# Tuning a helical minibinder against a fish galectin

The starting design was a 67-residue minibinder, two helices joined by a loop, set against a galectin from the fish family Serrasalmidae. The target sequence may represent just one domain of that protein.

Target: VRWTVLQQEVLNKQNSSFHFQLFILSPAFFLESCFLRVPYVQVLPEGLKDQTQITISGEPKPNAEKFAIDICKGDNIAFHFNPRFNEDGNQVIVRTTRIEGVWGPEERELPFFPFSPGKPFEILCTSSGYRVEVNNEYLLHYSHRIKELHQITHIQIRQNVVLKHVHIGM

Starting design: MTPAARRESDKLRKLKADLIRFLEGDIYRAEKKGEGGYTPDDLATLRELIVQFSAELDARIARVEAQ

Predicted starting complex, target first:
């Protein structure tokens, strides 16, 4: 799959209110590559609206220990979604919030672990008290702790993941 | 400058400050506390993003303020 071509065409042409809203508009978009650069940061100048859909297509690295998706309000993390592949022999997904440098209570309840190192995934995150589906199957709900969705400033994706496509439907 | 342009400029300045503070904070936590799981190449990417986003937001702010 040609990550760079699809990313550049879709993100640059259709969401033009801020050209820097698209990571592709940075210098990196002048270079052909197989995937999006990680750490990936996408600026959200209008924040999130209720029911905004965030689609993330990627693949955990073959030796992945963990990866994270952060929905951020400035230096606060409204939603930290953190799959871990071997935490004391367990596959877990940590969900929590960070406010003024302090991590809040973790939510860890999980019906199944949908990620496998080296296997493609598609995450659909809807900002309806964050509802997460993976590969078209419901996974979890995370109630808003930071409720000012319009003050969300960016999303970040980091750690042991290769990233193919990010789309935010506004 | 119109009231609408002033509001837009204020929003862009706040967005810039918030974004840069976040990215600089992540670099600080990684370098001083070993947090975040960043490699040296990852940190170089974050520094590059700070430069790129700062320049893009400064240019946009300047255009808005000239209205």
């Amino acid at each position: 799959v040609r990550w760079t071509v699809l990313q550049q065409e879709v993100l640059n042409k259709q969401n033009s209110s801020f050209h820097f809203q698209l990571f592709i508009l940075s210098p990196a978009f002048f270079l052909e590559s197989c995937f999006l650069r990680v750490p990936y940061v996408q600026v959200l100048p209008e924040g999130l609206k209720d029911q905004t859909q965030i689609t993330i297509s990627g693949e955990p690295k073959p030796n992945a220990e963990k990866f994270a998706i952060d929905i951020c309000k400035g230096d606060n993390i409204a939603f930290h979604f953190n799959p871990r592949f071997n935490e004391d022999g367990n596959q877990v997904i940590v969900r929590t919030t960070r406010i003024e440098g302090v991590w809040g209570p973790e939510e860890r309840e999980l019906p199944f672990f949908p990620f496998s190192p080296g296997k493609p995934f598609e995450i659909l995150c809807t900002s309806s008290g964050y509802r997460v589906e993976v590969n078209n199957e419901y996974l979890l709900h995370y109630s808003h702790r930071i409720k000012e969705l319009h003050q969300i400033t960016h999303i970040q994706i980091r750690q042991n993941v290769v990233l193919k496509h990010v789309h935010i439907g506004m | 400058m119109t009231p609408a342009a002033r509001r837009e400029s204020d929003k862009l300045r706040k967005l810039k400050a918030d974004l840069i503070r976040f990215l600089e904070g992540d670099i600080y936590r990684a370098e001083k506390k070993g947090e975040g799981g960043y490699t040296p190449d990852d940190l170089a990417t974050l520094r590059e993003l700070i430069v790129q986003f700062s320049a893009e937001l400064d240019a946009r702010i300047a255009r808005v303020e000239a209205q």

The binder's first helix laid Leu15 and Leu19 against target Val43, and Phe22 near target Gly74 and His154. Its loop met target Arg158 and Gln159, while its second helix covered target Pro39 and Val41. All structures and outcomes here are model predictions, and none has been checked by experiment.

Mutations always refer to the binder. Each mutant was made from, and compared with, the baseline, meaning the best design up to that point.

## 1. Arg29Leu and Gly36Asp

This mutant ranked far worse than the baseline and could not be placed reliably on the target. Arg29, in the first helix, had formed a salt bridge with target Asp75, despite lying near the like-charged target Arg98. Leucine cannot form that bridge. Gly36 had hydrogen-bonded through its backbone to target Arg158 and Gln159, and adding a side chain may have disturbed the loop.

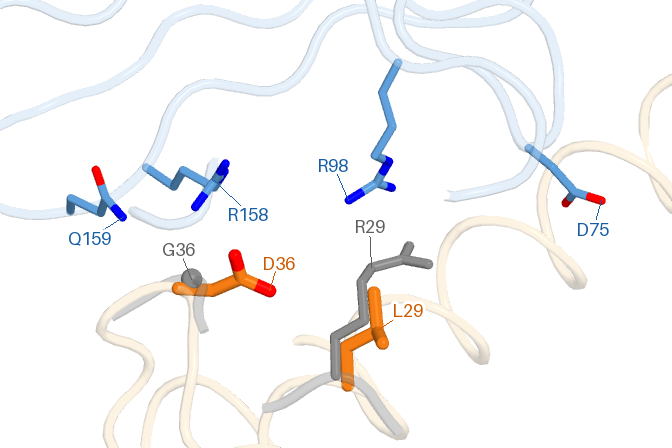
Gly36Asp and Arg29Leu near target Asp75, Arg98, Arg158 and Gln159, with old side chains gray, new ones orange and target residues blue. In every panel, a dashed line is a polar contact in that particular model; a bond that most other predictions lack is treated as absent in the text.

## 2. Arg29Gln and Arg63Lys

Predicted affinity was far lower, and the binding position was uncertain. Glutamine is polar but has no charge to pair with target Asp75. Since Arg63, in the second helix, had made no lasting contact, the change at 29 is the likelier cause.

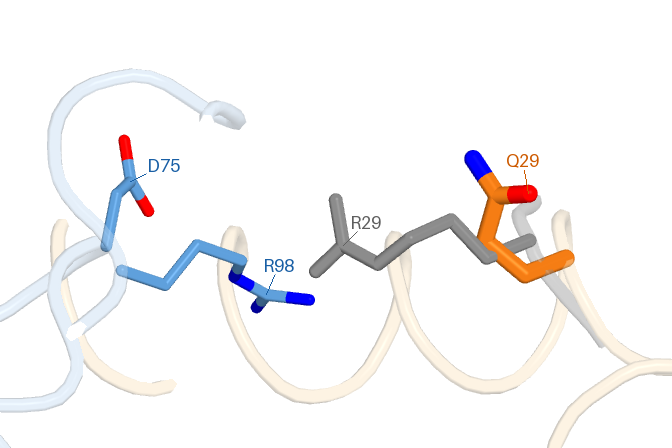
Arg29Gln beside target Asp75 and Arg98.

## 3. Leu12Met and Arg29Asn

The pair ranked far lower, with no dependable placement. Leu12, in the first helix, had no stable contact to lose. Asparagine at 29 is short and neutral, which again suggests that the missing bridge to target Asp75 mattered.

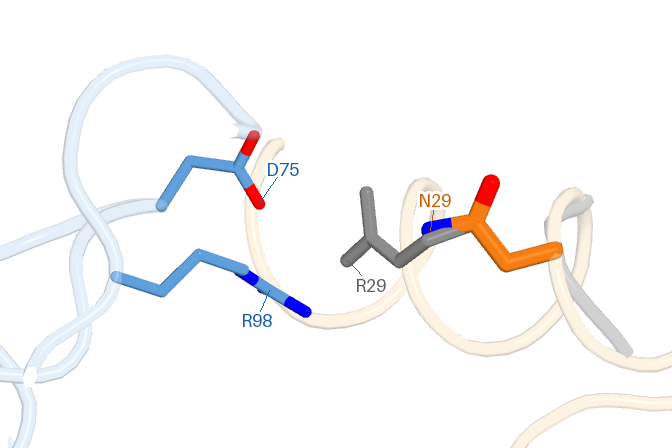
Arg29Asn, overlaid on the baseline pose, with target Asp75 and Arg98.

## 4. Leu19Tyr and Arg29Tyr

With these two tyrosines, the design ranked far worse and its docking became uncertain. Leu19 had rested against target Val43 and His154, where a larger ring with a hydroxyl might fit poorly. The bridge from position 29 was also forfeited, so the two effects cannot be separated.

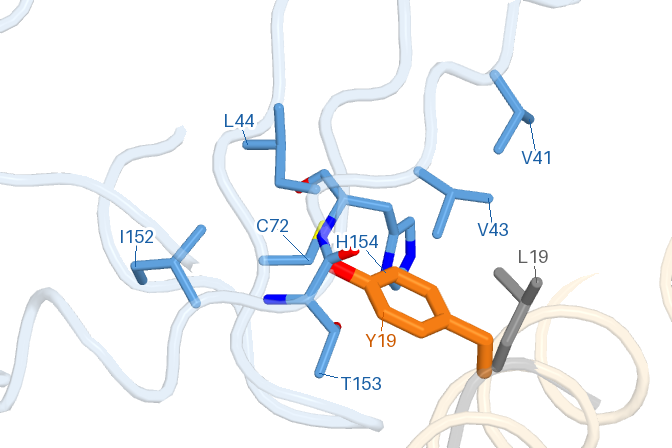
Leu19Tyr, overlaid on the baseline pose, among target Val41, Val43, Thr153 and His154.

## 5. Leu19Phe and Arg29Gln

This combination had far lower predicted affinity and no trustworthy pose. Phenylalanine kept position 19 nonpolar, though bulkier. Because Arg29Gln had already accompanied a large drop, the result says little about the ring itself.

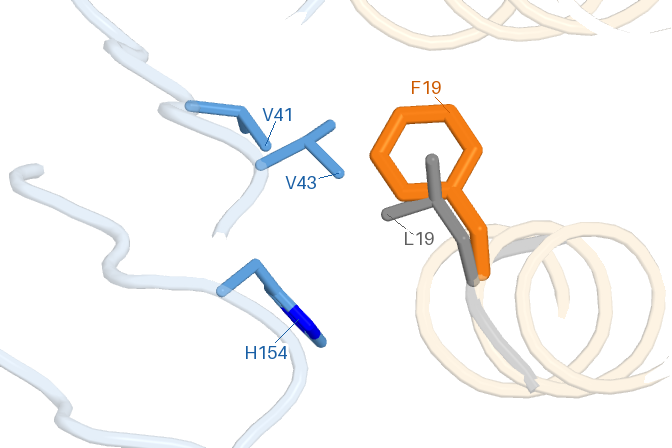
Leu19Phe, overlaid on the baseline pose, near target Val41, Val43 and His154.

## 6. Thr45Met and Arg60Tyr

The mutant ranked far below the baseline, and its placement was unresolved. In the second helix, Thr45 had touched target Arg37 and Pro39, and Arg60 had leaned on target Phe18. Methionine and tyrosine could plausibly serve such surfaces, so the contacts do not explain the loss.

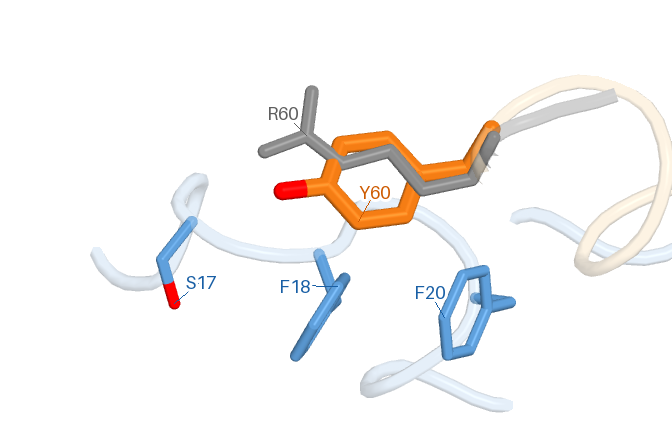
Arg60Tyr, overlaid on the baseline pose, near target Ser17, Phe18 and Phe20.

## 7. Tyr38His and Glu56Tyr

The ranking was far worse, with no clear binding arrangement. Loop residue Tyr38 had contacted target Pro39 and Arg158 and hydrogen-bonded to target Gln156. The smaller histidine may not span that surface. Glu56, in the second helix, had lain against target Phe20, and its replacement could also have contributed.

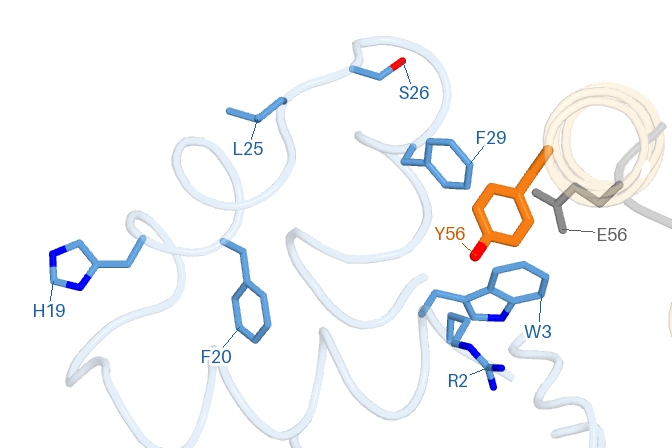
Glu56Tyr near target Trp3, His19, Phe20 and Leu25.

## 8. Phe22Trp and Leu46Ser

Predicted affinity fell sharply, and the complex could not be modelled with confidence. Phe22 had sat against target Cys72, Gly74, Asp75, His154 and Gln156, a largely polar patch that tryptophan might crowd. In the second helix, serine removed most of the nonpolar side chain that Leu46 had offered target Pro39.

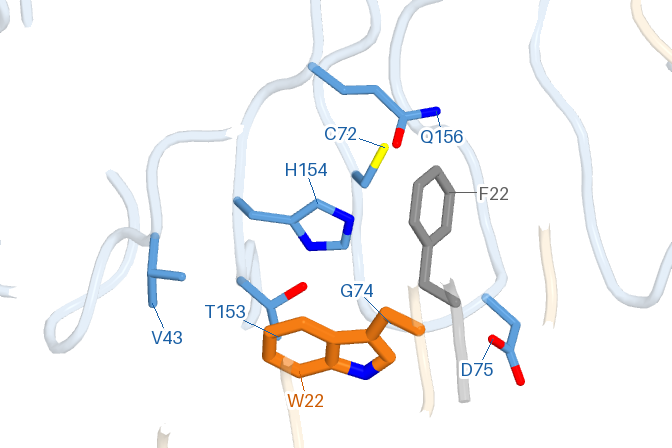
Phe22Trp among target Cys72, Gly74, Asp75, His154 and Gln156.

## 9. Asp26His and Glu56Ile

This design ranked far lower and had no well-defined pose. Asp26, in the first helix, had hydrogen-bonded to target Gln156, and histidine differs in both shape and charge. Isoleucine removed another negative charge, beside target Phe20. Either change could be responsible.

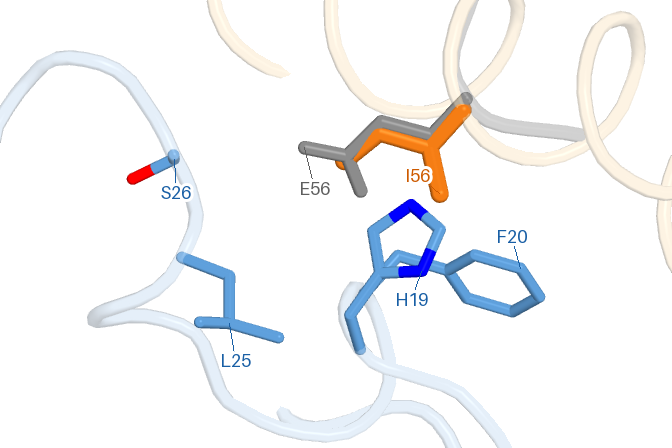
Glu56Ile, overlaid on the baseline pose, near target His19, Phe20, Leu25 and Ser26.

## 10. Phe22Leu and Gly36Gln

These mutations ranked far worse, leaving the docking in doubt. Leucine put a smaller, branched group beside target Gly74 and His154. Glutamine replaced the loop glycine, which may adopt a backbone shape that other residues find difficult when bonding to target Arg158 and Gln159.

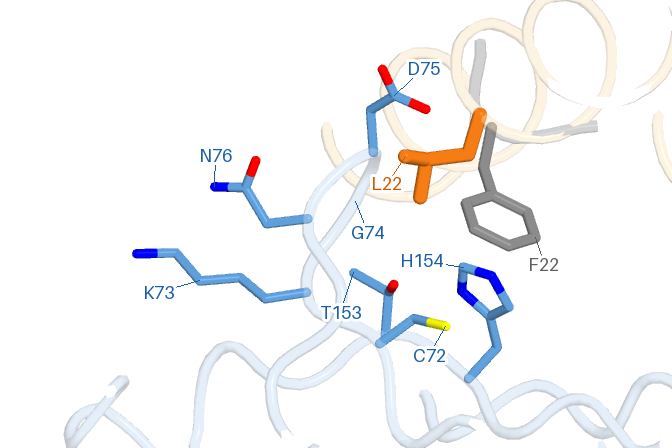
Phe22Leu, overlaid on the baseline pose, beside target Cys72, Gly74, Asp75 and His154.

## 11. Leu15Phe and Thr45Ile

This mutant ranked better and became the baseline. Phe15 kept the leucine's contacts with target Val43, Pro45 and Thr153 and also reached target Leu44. Ile45 met target Arg37 and Pro39 as threonine had, with a hydrocarbon group replacing the hydroxyl. Fuller nonpolar contact is a plausible explanation, but the binder also shifted, and neither mutation was tried alone.

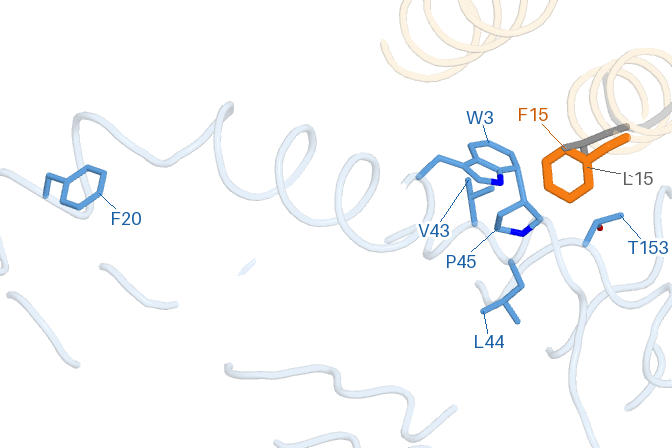
Leu15Phe beside target Val43, Leu44, Pro45 and Thr153.

## 12. Lys11Met and Arg29Asn

Against the updated baseline, predicted affinity was far lower, and no reliable pose emerged. Lys11, in the first helix, had formed a salt bridge with target Glu46, as Arg29 had with target Asp75. The neutral replacements could make neither bridge, which probably accounts for the drop.

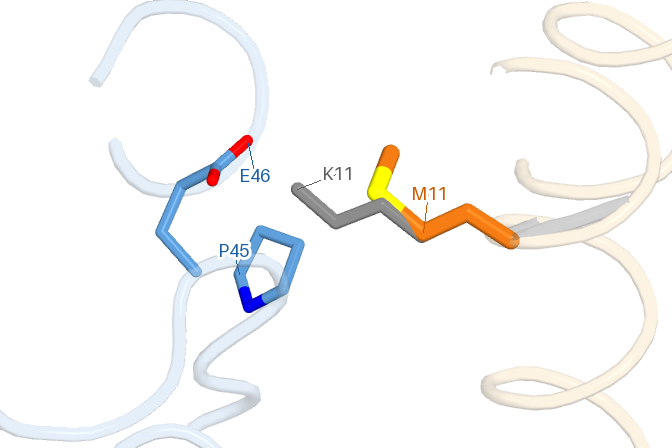
Lys11Met, overlaid on the baseline pose, near target Pro45 and Glu46.

## 13. Lys11Pro and Gln52Glu

The design ranked lower. Pro11 lost the bridge to target Glu46 and made no lasting contact in its place. In the second helix, Gln52 had only grazed target Gln14, whereas Glu52 formed a salt bridge with target Arg37. That gain apparently failed to offset the lost bridge or proline's tendency to disrupt helices.

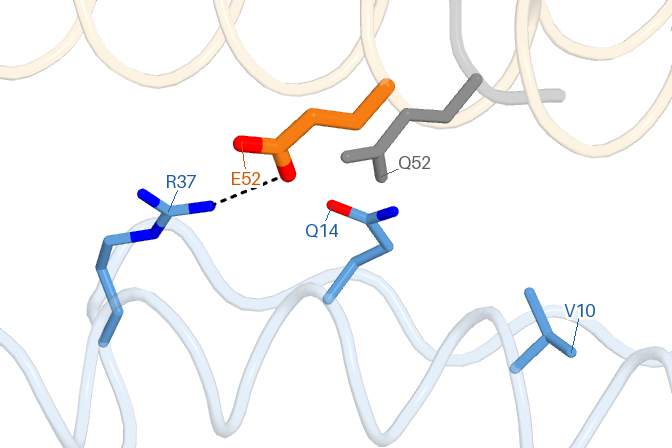
Gln52Glu with target Val10, Gln14 and Arg37.

## 14. Phe22Trp and Glu56Leu

The mutant ranked far worse, and its position on the target was uncertain. Tryptophan again added bulk beside target Gly74 and Asp75. Glu56, which in this baseline touched target Val10, lost its charge. Both positions had figured in earlier large drops, so the cause remains ambiguous.

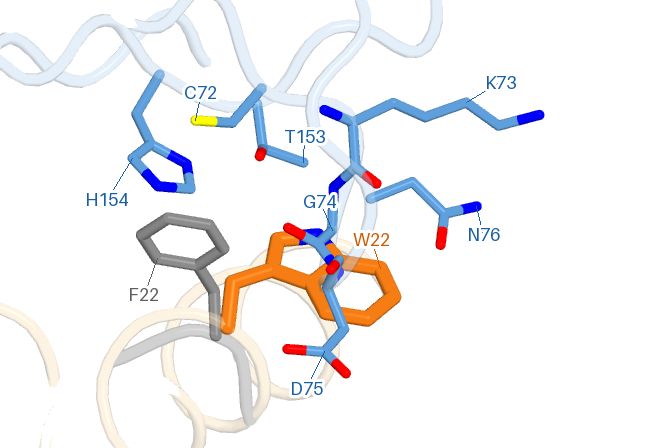
Phe22Trp, overlaid on the baseline pose, near target Cys72, Gly74, Asp75 and His154.

## 15. Glu48Tyr and Glu56Asn

Far lower predicted affinity followed, without a credible docking arrangement. Glu48, in the second helix, had formed a salt bridge with target Arg37 that tyrosine cannot reproduce. Asparagine shortened and neutralized the side chain beside target Val10. The lost bridge is an obvious suspect, though it was not isolated.

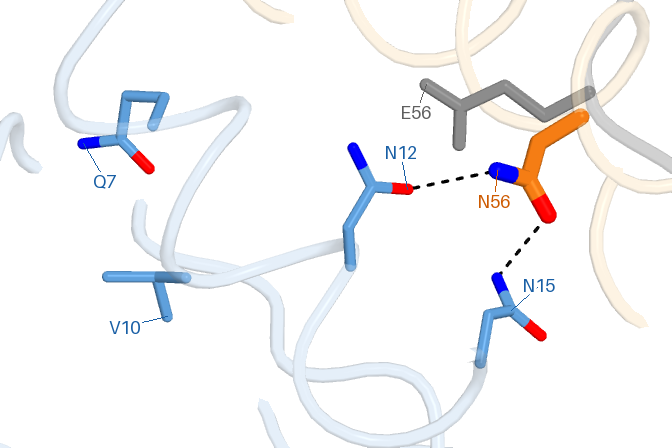
Glu56Asn near target Gln7, Val10, Asn12 and Asn15.

## 16. Phe22Gly and Asp41Glu

This pair ranked far higher and became the baseline. Gly22 only brushed target Gly74 and Asp75, giving up the ring's broad contact. Position 41, in the second helix, had no lasting contact before or after. Elsewhere, binder Tyr38 lost its hydrogen bond to target Gln156, and binder Glu8 and Asp26 came near the like-charged target Glu46 and Asp75, respectively.

These contacts do not explain the gain. Removing a bulky group from a polar patch may have let the helix settle better, which would fit the poor results with tryptophan and leucine, but Asp41Glu could also have contributed.

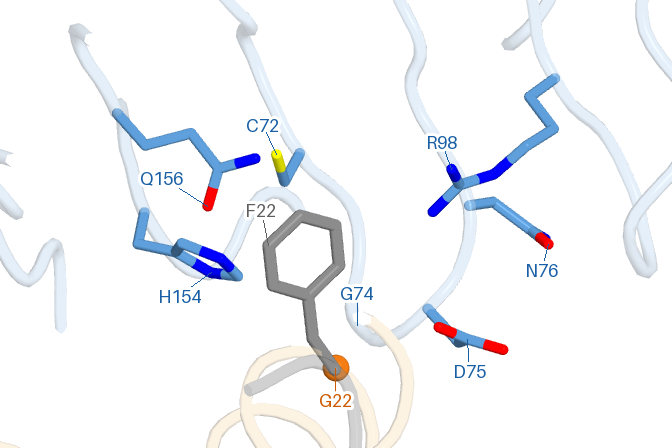
Phe22Gly near target Gly74, Asp75, Arg98, His154 and Gln156.

## What the predictions favor

The best design overall was mutant 16, carrying Leu15Phe, Phe22Gly, Asp41Glu and Thr45Ile. It ranked far better than the starting design, and its interface was predicted with confidence.

Final design: MTPAARRESDKLRKFKADLIRGLEGDIYRAEKKGEGGYTPEDLAILRELIVQFSAELDARIARVEAQ

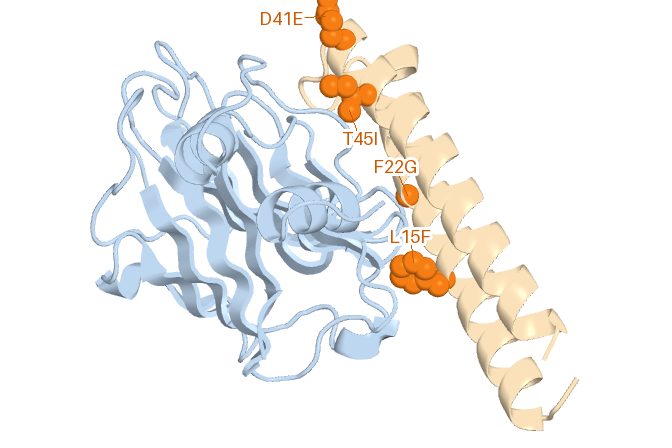
The final complex, with the target pale blue, the binder pale orange and side chains that differ from the start shown as orange spheres.

The predictions favor nonpolar side chains over the target's stretch from Pro39 to Pro45. Binder Phe15 and Leu19 covered target Val43 and its surroundings, Leu49 and Phe53 met target Val41, and Tyr38, Ile45 and Leu46 gathered around target Pro39.

They also favor matched charges around that patch: binder Arg29 for target Asp75, and binder Glu48 for target Arg37. In the final model, binder Asp26 formed a salt bridge with target Arg98 and a hydrogen bond with target Gln156. In the loop, glycine at 36 appears to suit backbone bonding to target Arg158 and Gln159.

The changes to avoid, on these predictions, are neutralizing binder position 29, adding a side chain at 36, putting proline at 11 and keeping bulk at 22. Every replacement of binder Glu56 also accompanied a large drop, although that residue made no steady contact in the final model. Because all mutations came in pairs, each preference for a single position remains an inference.